# Reading a minibinder interface, swap by swap

The target is the bacterial UPF0102 protein A2X54_00685, or possibly one domain of it: MKQVGSKGEDLAAEFLKDNGYRIIARNYKTPIGELDIIAKDGEILVFIEVKTRSSNAYGYPFEAVGSRKKHKLKNLALLYLKNQKKNCAVRFDVISINLNGTKNEIEHIKDAFEV

The starting design is an 81-residue minibinder: MGLEEFLNQNPDIAPEFRRHIEGMSPRAQRAFLRRLSGMPSSTSGIEVVKAAHETAREYGDDDSAFRIEDLLVAMTLEAMQ

Backbone model:
């Protein structure tokens, strides 16, 4: 049985595929942590953070990404780009998923913070 | 392995790493040193610094964890060359 976070990542990946993105990697590991989803939007390499909520009991589906988390995400992307020897346009997105019983709500915030 | 032994094996990062360890809370420092003592002398510098990062995070030493993360990124990038 999948965990709530794993179900959210599966939904995010399918949402991205349905919207024309090509999934490059999921759960890409580095010494400082993991990148949730790496995908291509045309020629743009997109790093996606997935945030999953279940039920109505807690705050908004999307929460602002803190400065320390943004710093970590930029470092993770740097390590990925260096390892792949890529020199391409990059973007950081957030996908917020609210697992609300029978209907899941997905919000895709493109270009959620500056690189 | 002991902290001084590690620092002697890794002179290029030793002054910076020592400062970061000394900036951790006493409880975090003891926890990290205990963890280090269980690591063989052959343990890579990246693995040791990663253990320090994990310990700082576990103990809520956010400023130390932030600085150790930057060191770990720099070491990882150097290893990729």
């Amino acid at each position: 049985m999948k965990q709530v976070g794993s179900k959210g990542e599966d939904l995010a990946a399918e949402f991205l595929k349905d919207n024309g993105y090509r999934i490059i990697a999921r759960n890409y590991k580095t010494p400082i942590g993991e990148l949730d989803i790496i995908a291509k939007d045309g020629e743009i390499l997109v790093f996606i953070e997935v945030k999953t909520r279940s039920s109505n009991a807690y705050g908004y589906p999307f929460e602002a990404v803190g400065s320390r988390k943004k710093h970590k995400l930029k470092n993770l992307a740097l390590l990925y780009l260096k390892n792949q020897k890529k020199n391409c346009a990059v973007r950081f997105d957030v996908i917020s998923i609210n697992l609300n019983g029978t209907k899941n709500e997905i919000e895709h915030i493109k270009d959620a913070f500056e690189v | 392995m002991g902290l001084e032994e590690f620092l002697n094996q890794n002179p290029d990062i030793a002054p910076e790493f020592r400062r970061h360890i000394e900036g951790m809370s006493p409880r975090a420092q003891r926890a990290f040193l205990r963890r280090l003592s269980g690591m063989p002398s052959s343990t890579s510098g990246i693995e040791v610094v990663k253990a320090a990062h994990e310990t700082a995070r576990e103990y809520g030493d956010d400023d130390s964890a932030f600085r150790i993360e930057d060191l770990l990124v720099a070491m990882t990038l150097e290893a990729m060359q």

The site on the target combines a helical surface with a loop carrying Pro31 and Ile32. One end of that surface is polar and basic, with Arg68, His71 and Lys72. Asn75 lies in the middle, followed by the hydrophobic Leu78 and Leu79, then Lys82 and Asn83. The binder lays its fifth helix along this site, with its fourth helix alongside.

All structures and binding effects here are computed estimates, and confirming them would take experiments. Each variant is built on the best design so far, called the template, and compared with it.

## Along the fifth helix

Is binding to the target preserved in the variant with F66N and L77I? Preserved and improved, the prediction says. The binder's Phe66 rests against the target's Arg68 and His71, whereas the smaller, polar Asn66 touches only His71. Ile77 keeps leucine's target partners, Leu78, Leu79 and Lys82. Elsewhere, binder Asp70 gains a hydrogen bond to target Asn75, and binder Arg57 no longer sits near the like charge of target Lys72. Neither swap can take sole credit, and both enter the template.

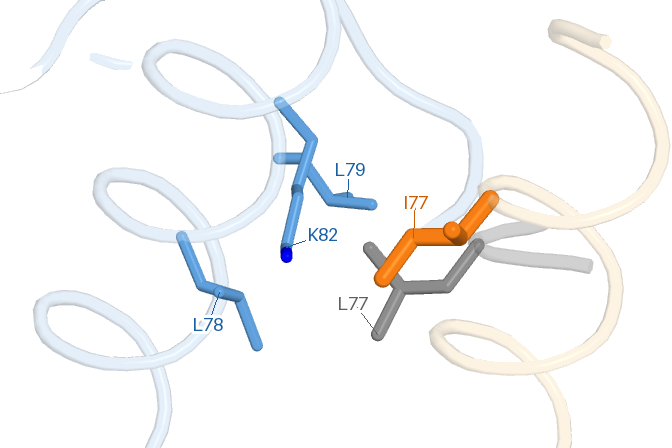
L77I beside target Leu78, Leu79 and Lys82, with the old side chain in gray, the new one in orange and target residues in blue. Each close-up shows one of several predicted models, with close polar atoms joined by dashes; some don't hold up in repeat predictions, and the text doesn't count them.

Should we expect M80I to boost binding? No, expect a decline. The binder's Met80 reaches both Lys82 and Asn83 on the target, while isoleucine meets only Asn83. A shorter, branched side chain may be less able to follow this edge of the site.

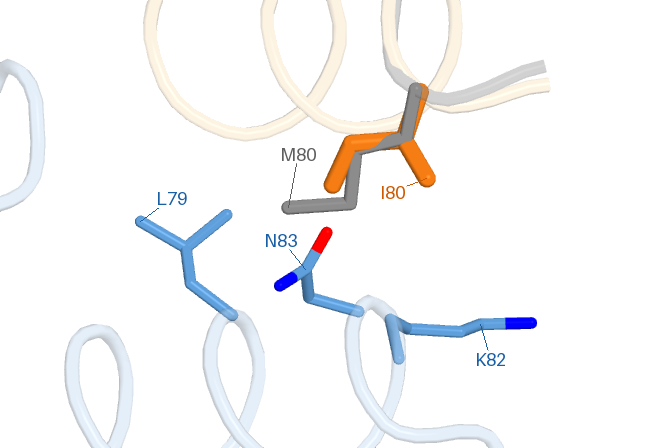
M80I with target Leu79, Lys82 and Asn83.

Which binds more strongly, E69N or the template? The template, by a wide predicted margin. Binder Glu69 lies against target Ile32 and hydrogen-bonds to target Asn75. With asparagine, no reliable bound arrangement emerges, so the loss of reach and negative charge is only a possible explanation.

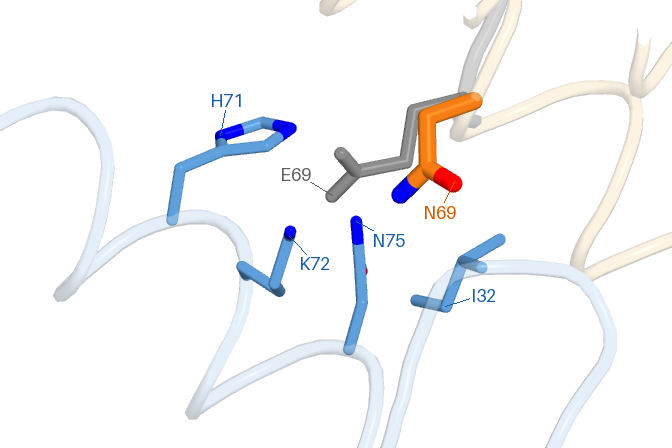
E69N, laid onto the template's pose, with target Ile32, His71, Lys72 and Asn75.

Should N66H go into an affinity-maturation round? No, it undermines predicted binding. Histidine touches target His71 just as asparagine does, but binder Arg57 is again close to target Lys72. That repulsion may contribute to the decline.

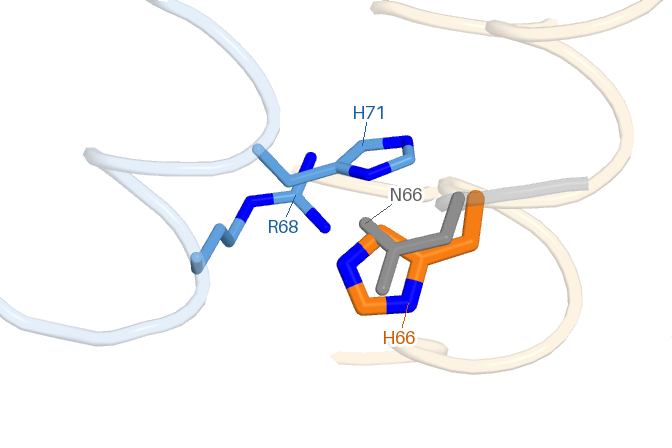
N66H next to target Arg68 and His71.

Is binding impaired by V73I? Yes, severely, according to the prediction. Binder Val73 nestles among the target's Ile32, Asn75 and Leu79, where the loop meets the helical surface. Isoleucine adds just one carbon, yet the binder can no longer be placed with confidence, suggesting there is little spare room here.

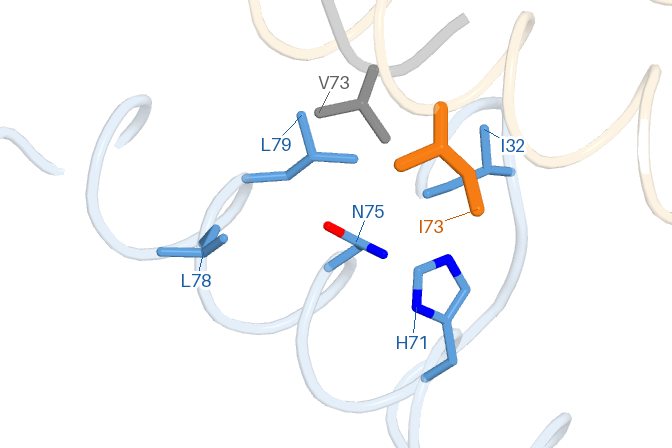
V73I among target Ile32, His71, Asn75, Leu78 and Leu79.

## Around the target's loop and leucines

How does H53V look for binding? Poor: modelled binding deteriorates sharply. His53, on the binder's fourth helix, only grazes target Ile32, and the valine variant has no dependable pose. So faint a contact does not explain so large a loss.

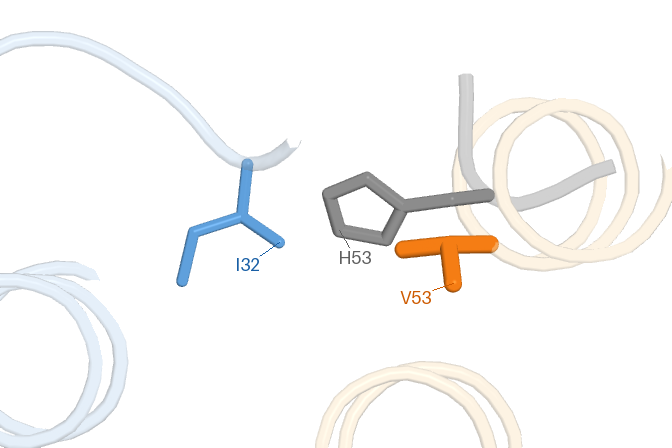
H53V near target Ile32.

Does the T76L variant preserve binding? It does, and is predicted to improve it. Both side chains sit against the target's Pro31 and Leu79, but leucine is larger and fully nonpolar, which probably suits these hydrophobic partners better. Binder Glu69 also settles against target Asn75. The gain comes even though the binder's Leu72, Val73 and Ile77 lose touch with target Pro31, Ile32 and Leu79, respectively. Leu76 joins the template.

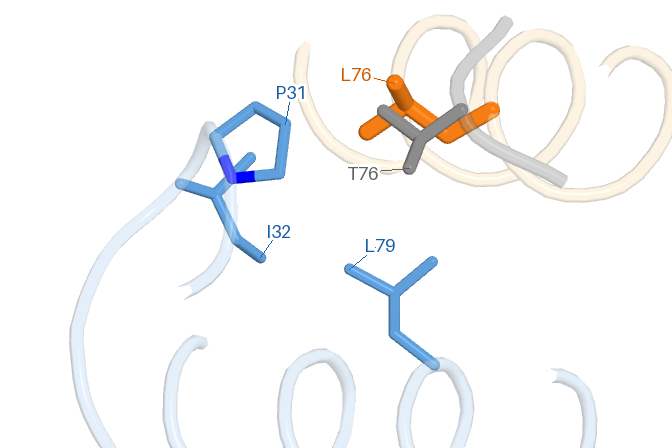
T76L with target Pro31, Ile32 and Leu79.

Is a boost likely from M80L? No, a decline is expected. Leucine keeps both of methionine's target partners, Lys82 and Asn83, so the contacts offer no clear cause. Taken with M80I, the result suggests that a flexible, unbranched chain fits better here.

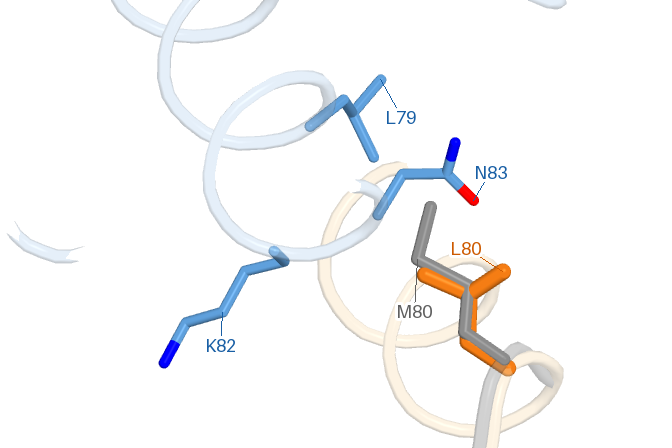
M80L beside target Leu79, Lys82 and Asn83.

How does N66H with L76A rank against the template? The template is predicted to bind far more strongly. Its Asn66 touches target His71 and its Leu76 spans target Pro31 and Leu79, while the variant finds no convincing placement. Alanine probably leaves that hydrophobic patch poorly covered, but N66H is already unfavorable alone, so the blame may be shared.

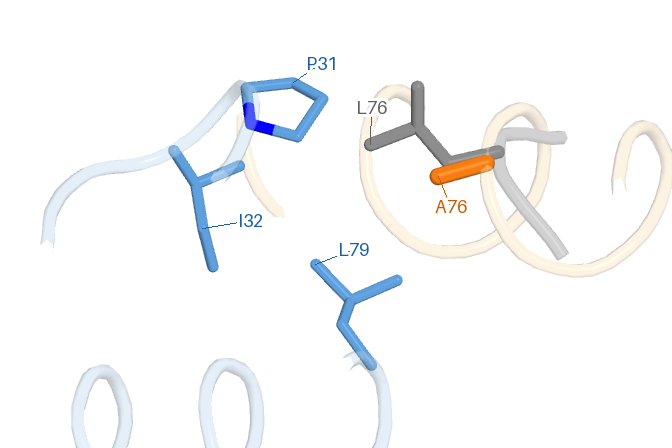
L76A with target Pro31, Ile32 and Leu79.

Do E69N and L76V belong in an affinity-maturation round? No, together they badly undermine computed binding. The swaps shorten the binder side chains that reach target Ile32 and Asn75 in one case, and Pro31 and Leu79 in the other. No trustworthy complex results. Since E69N does similar damage alone, this says little about valine.

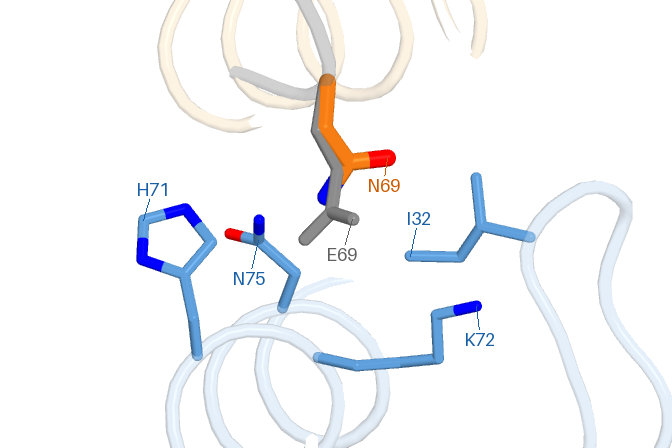
E69N from the double variant, overlaid on the template's pose, with target Ile32, His71, Lys72 and Asn75.

Is binding impaired by N66L with L76I? Yes, the prediction has it impaired. Binder Leu66 touches target Arg68 as well as His71, and Ile76 still meets target Pro31 and Leu79. Binder Val73 regains target Ile32, but Glu69 fits less closely against target Asn75, and binder Arg57 again approaches target Lys72. Those last two changes may matter, though the swaps cannot be separated.

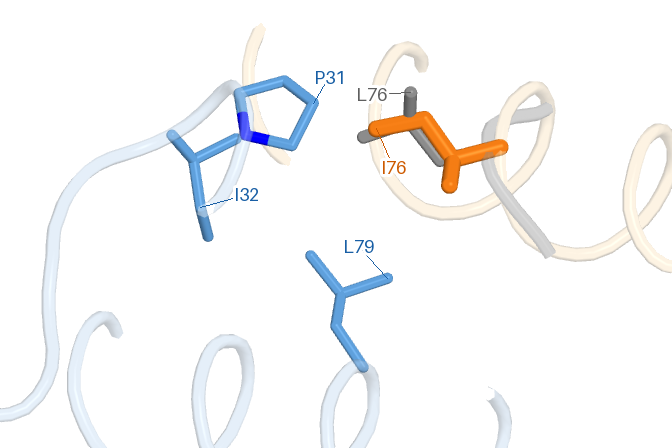
L76I against target Pro31, Ile32 and Leu79.

## The basic patch and the polar center

How does R57E look for binding? Very promising: predicted binding improves greatly. Arg57, on the binder's fourth helix, holds a positive charge near target Arg68. Glutamate instead forms salt bridges with the target's Arg68 and Lys72, and turning repulsion into attraction is the likely reason for the gain. The binder's Asp62 gives up its salt bridge to Arg68, but its Ala65 now touches that arginine, and its His53 hydrogen-bonds to it while resting on target Ile32. Glu57 is carried into the template.

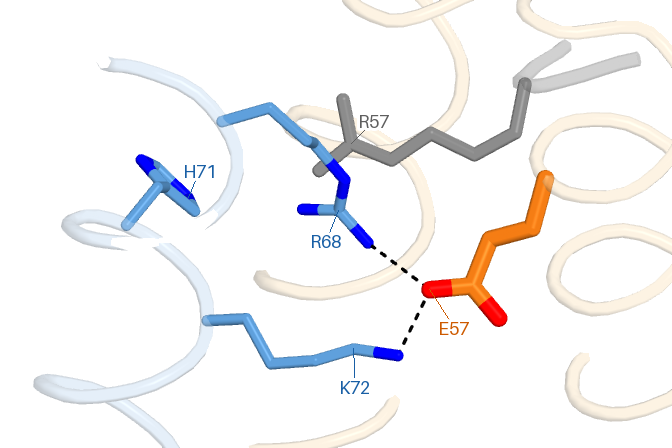
R57E facing target Arg68, His71 and Lys72.

Is binding preserved with E69K and I77D? No, it is predicted to be much reduced. In this template, Glu69 forms a salt bridge with target Arg68, hydrogen-bonds to target Asn75 and lies along target Ile32 and Lys72. Binder Ile77 covers target Leu78 and Lys82. The variant cannot be positioned reliably, and either swap could be responsible: one brings positive charge to a basic patch, the other a carboxylate to a leucine.

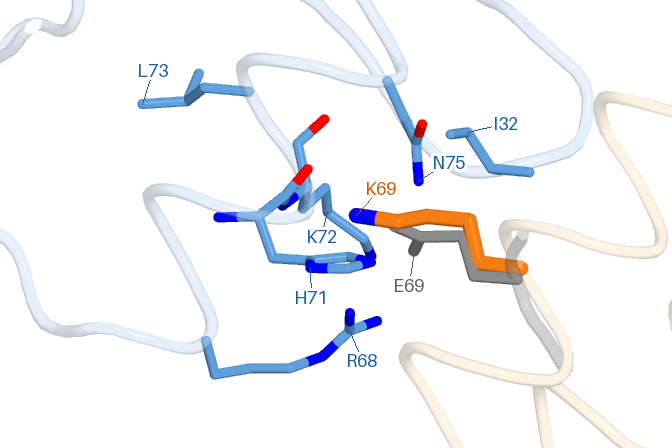
E69K, laid onto the template's pose, with target residues including Ile32, Arg68, Lys72 and Asn75.

Should we expect D70L to strengthen binding? No, expect a steep drop. Binder Asp70 hydrogen-bonds to the target's His71 and Asn75. Leucine can lean on His71 but makes neither bond, and binder Val73 also loses target Ile32. Hydrophobic contact appears a poor substitute for these polar links.

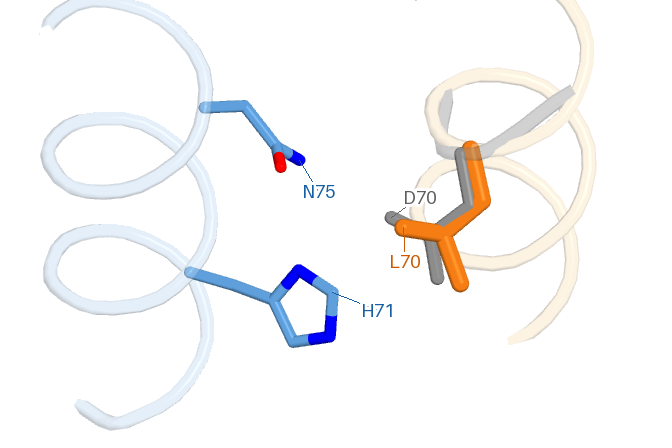
D70L with target His71 and Asn75.

Between E69G and the template, which is the stronger binder? The prediction favors the template. Glycine hardly reaches target Asn75 and gives up glutamate's salt bridge, hydrogen bond and packing. The loss is nonetheless milder than with asparagine on an earlier template, a difference the contacts do not explain.

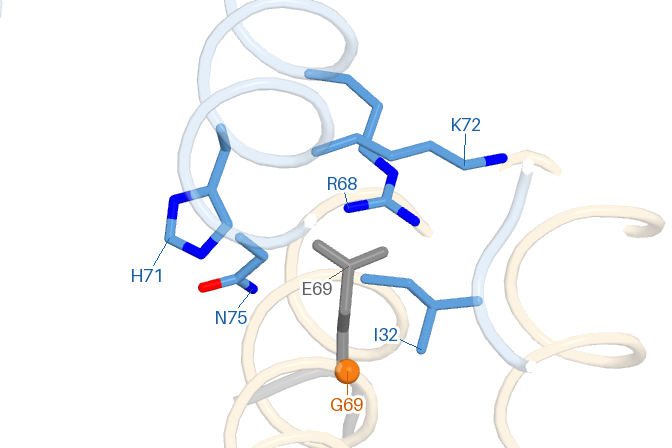
E69G amid target Ile32, Arg68, His71, Lys72 and Asn75.

Should E69R go forward into affinity maturation? No, it is predicted to weaken binding drastically. Glutamate pairs with target Arg68, whereas the arginine variant yields no credible bound structure. A bulky positive group beside the target's Arg68 and Lys72 would plausibly be repelled, which could make it worse than having no side chain.

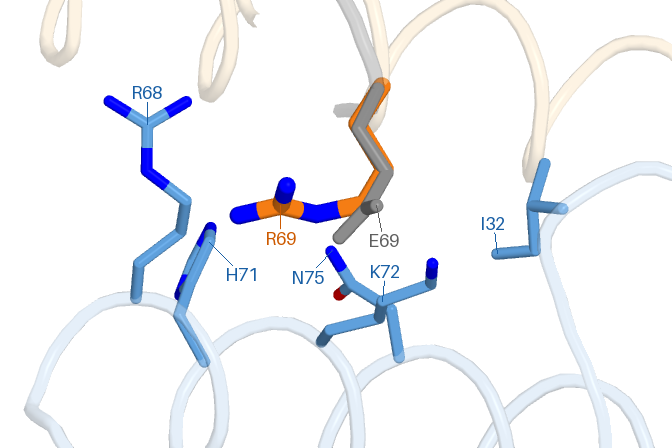
E69R, overlaid on the template's pose, with target Ile32, Arg68, His71, Lys72 and Asn75.

Do G2N and N66D impair binding? Yes, computed binding falls. Binder position 2 lies in a loop and makes no lasting target contact with either residue. Asp66 keeps touching target His71 and replaces asparagine's hydrogen bond to target Arg68 with a salt bridge. Its binder neighbors rearrange: Asp62 also pairs with Arg68, His53 loses its hydrogen bond to that arginine, Ala65 loses contact with it, and Glu69 moves its salt bridge to target Lys72.

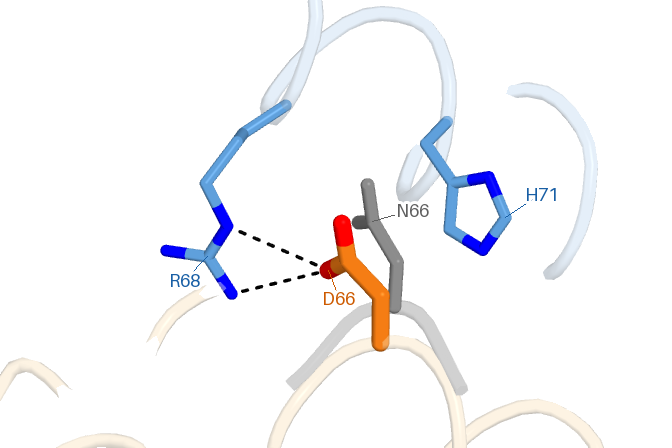
N66D from the double variant, beside target Arg68 and His71.

How does N66D look on its own? Poor: predicted binding again deteriorates. The same contacts are gained and lost, so G2N is not needed to account for the previous result. Another acid seems to compete for target Arg68, disturbing a network that is worth more than the new salt bridges.

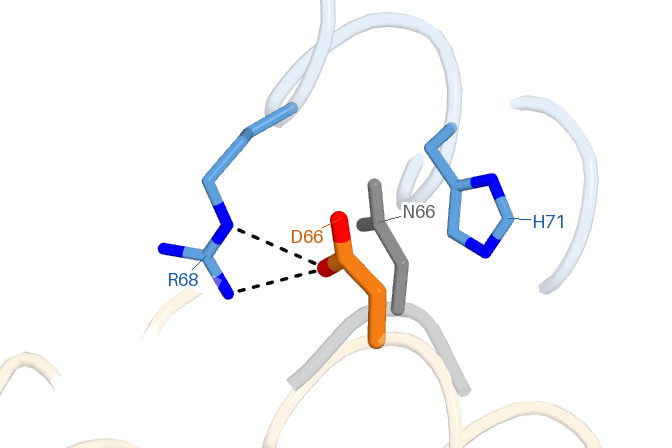
N66D alone, with target Arg68 and His71.

Is binding preserved in the variant with E69M and M80W? No, it is greatly reduced in the prediction. Binder Met69 fits against target Ile32, His71, Lys72 and Asn75, but lacks glutamate's salt bridge and hydrogen bond. Trp80 keeps target Asn83 and trades Lys82 for Leu79. The binder's His53 and Glu57 lose their links to target Arg68, which pairs with binder Asp62 instead, and His53 also slips off target Ile32. Packing apparently cannot make up for the disrupted polar network, though neither swap is tested alone.

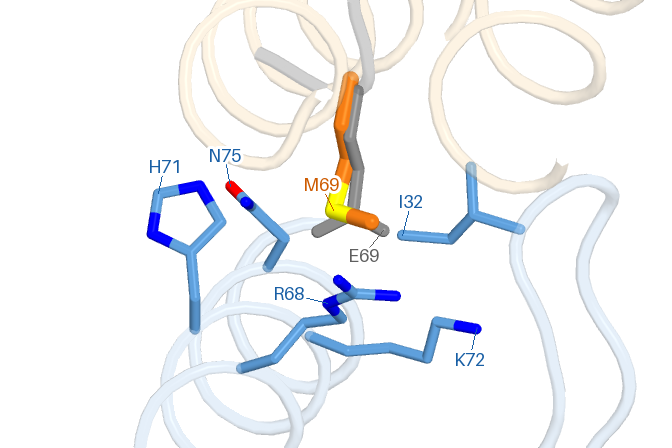
E69M among target Ile32, Arg68, His71, Lys72 and Asn75.

## The whole interface

The best design carries R57E, F66N, T76L and L77I. Its complex is modelled with confidence, and it is predicted to bind far better than the starting design.

Its sequence is: MGLEEFLNQNPDIAPEFRRHIEGMSPRAQRAFLRRLSGMPSSTSGIEVVKAAHETAEEYGDDDSANRIEDLLVAMLIEAMQ

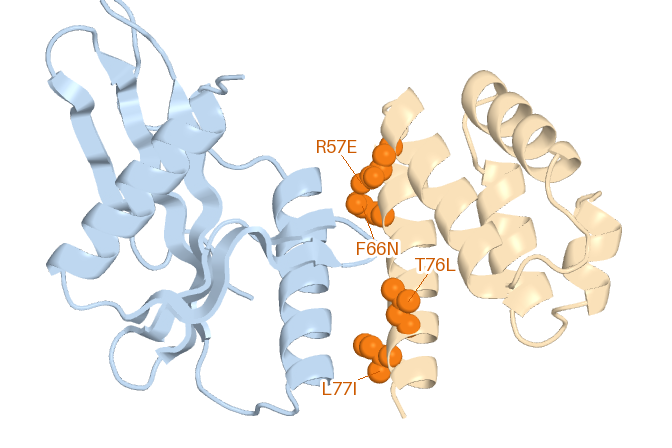
The whole final complex, with the target in pale blue, the binder in pale orange and the side chains that differ from the start as orange spheres.

At the target's basic end, the predictions favor well-placed negative charge. Glutamates at binder positions 57 and 69 engage the target's Arg68 and Lys72, and arginine fares much worse at either. More acid is not always better: position 66 prefers neutral asparagine to aspartate, as well as to histidine. Binder His53 is also worth keeping, and in the final complex it links target Arg68 and Ile32.

In the center, the predictions favor hydrogen bonds from the binder's Glu69 and Asp70 to target Asn75, and from Asp70 to target His71. Over the target's loop and leucines they favor nonpolar binder side chains of particular shapes: valine at 73, leucine at 76 and methionine at 80, with isoleucine at 77 compatible but never tested alone. The changes to avoid are positive charge facing the basic patch, hydrophobic replacements for the central acids, extra bulk at 73 and branched side chains at 80.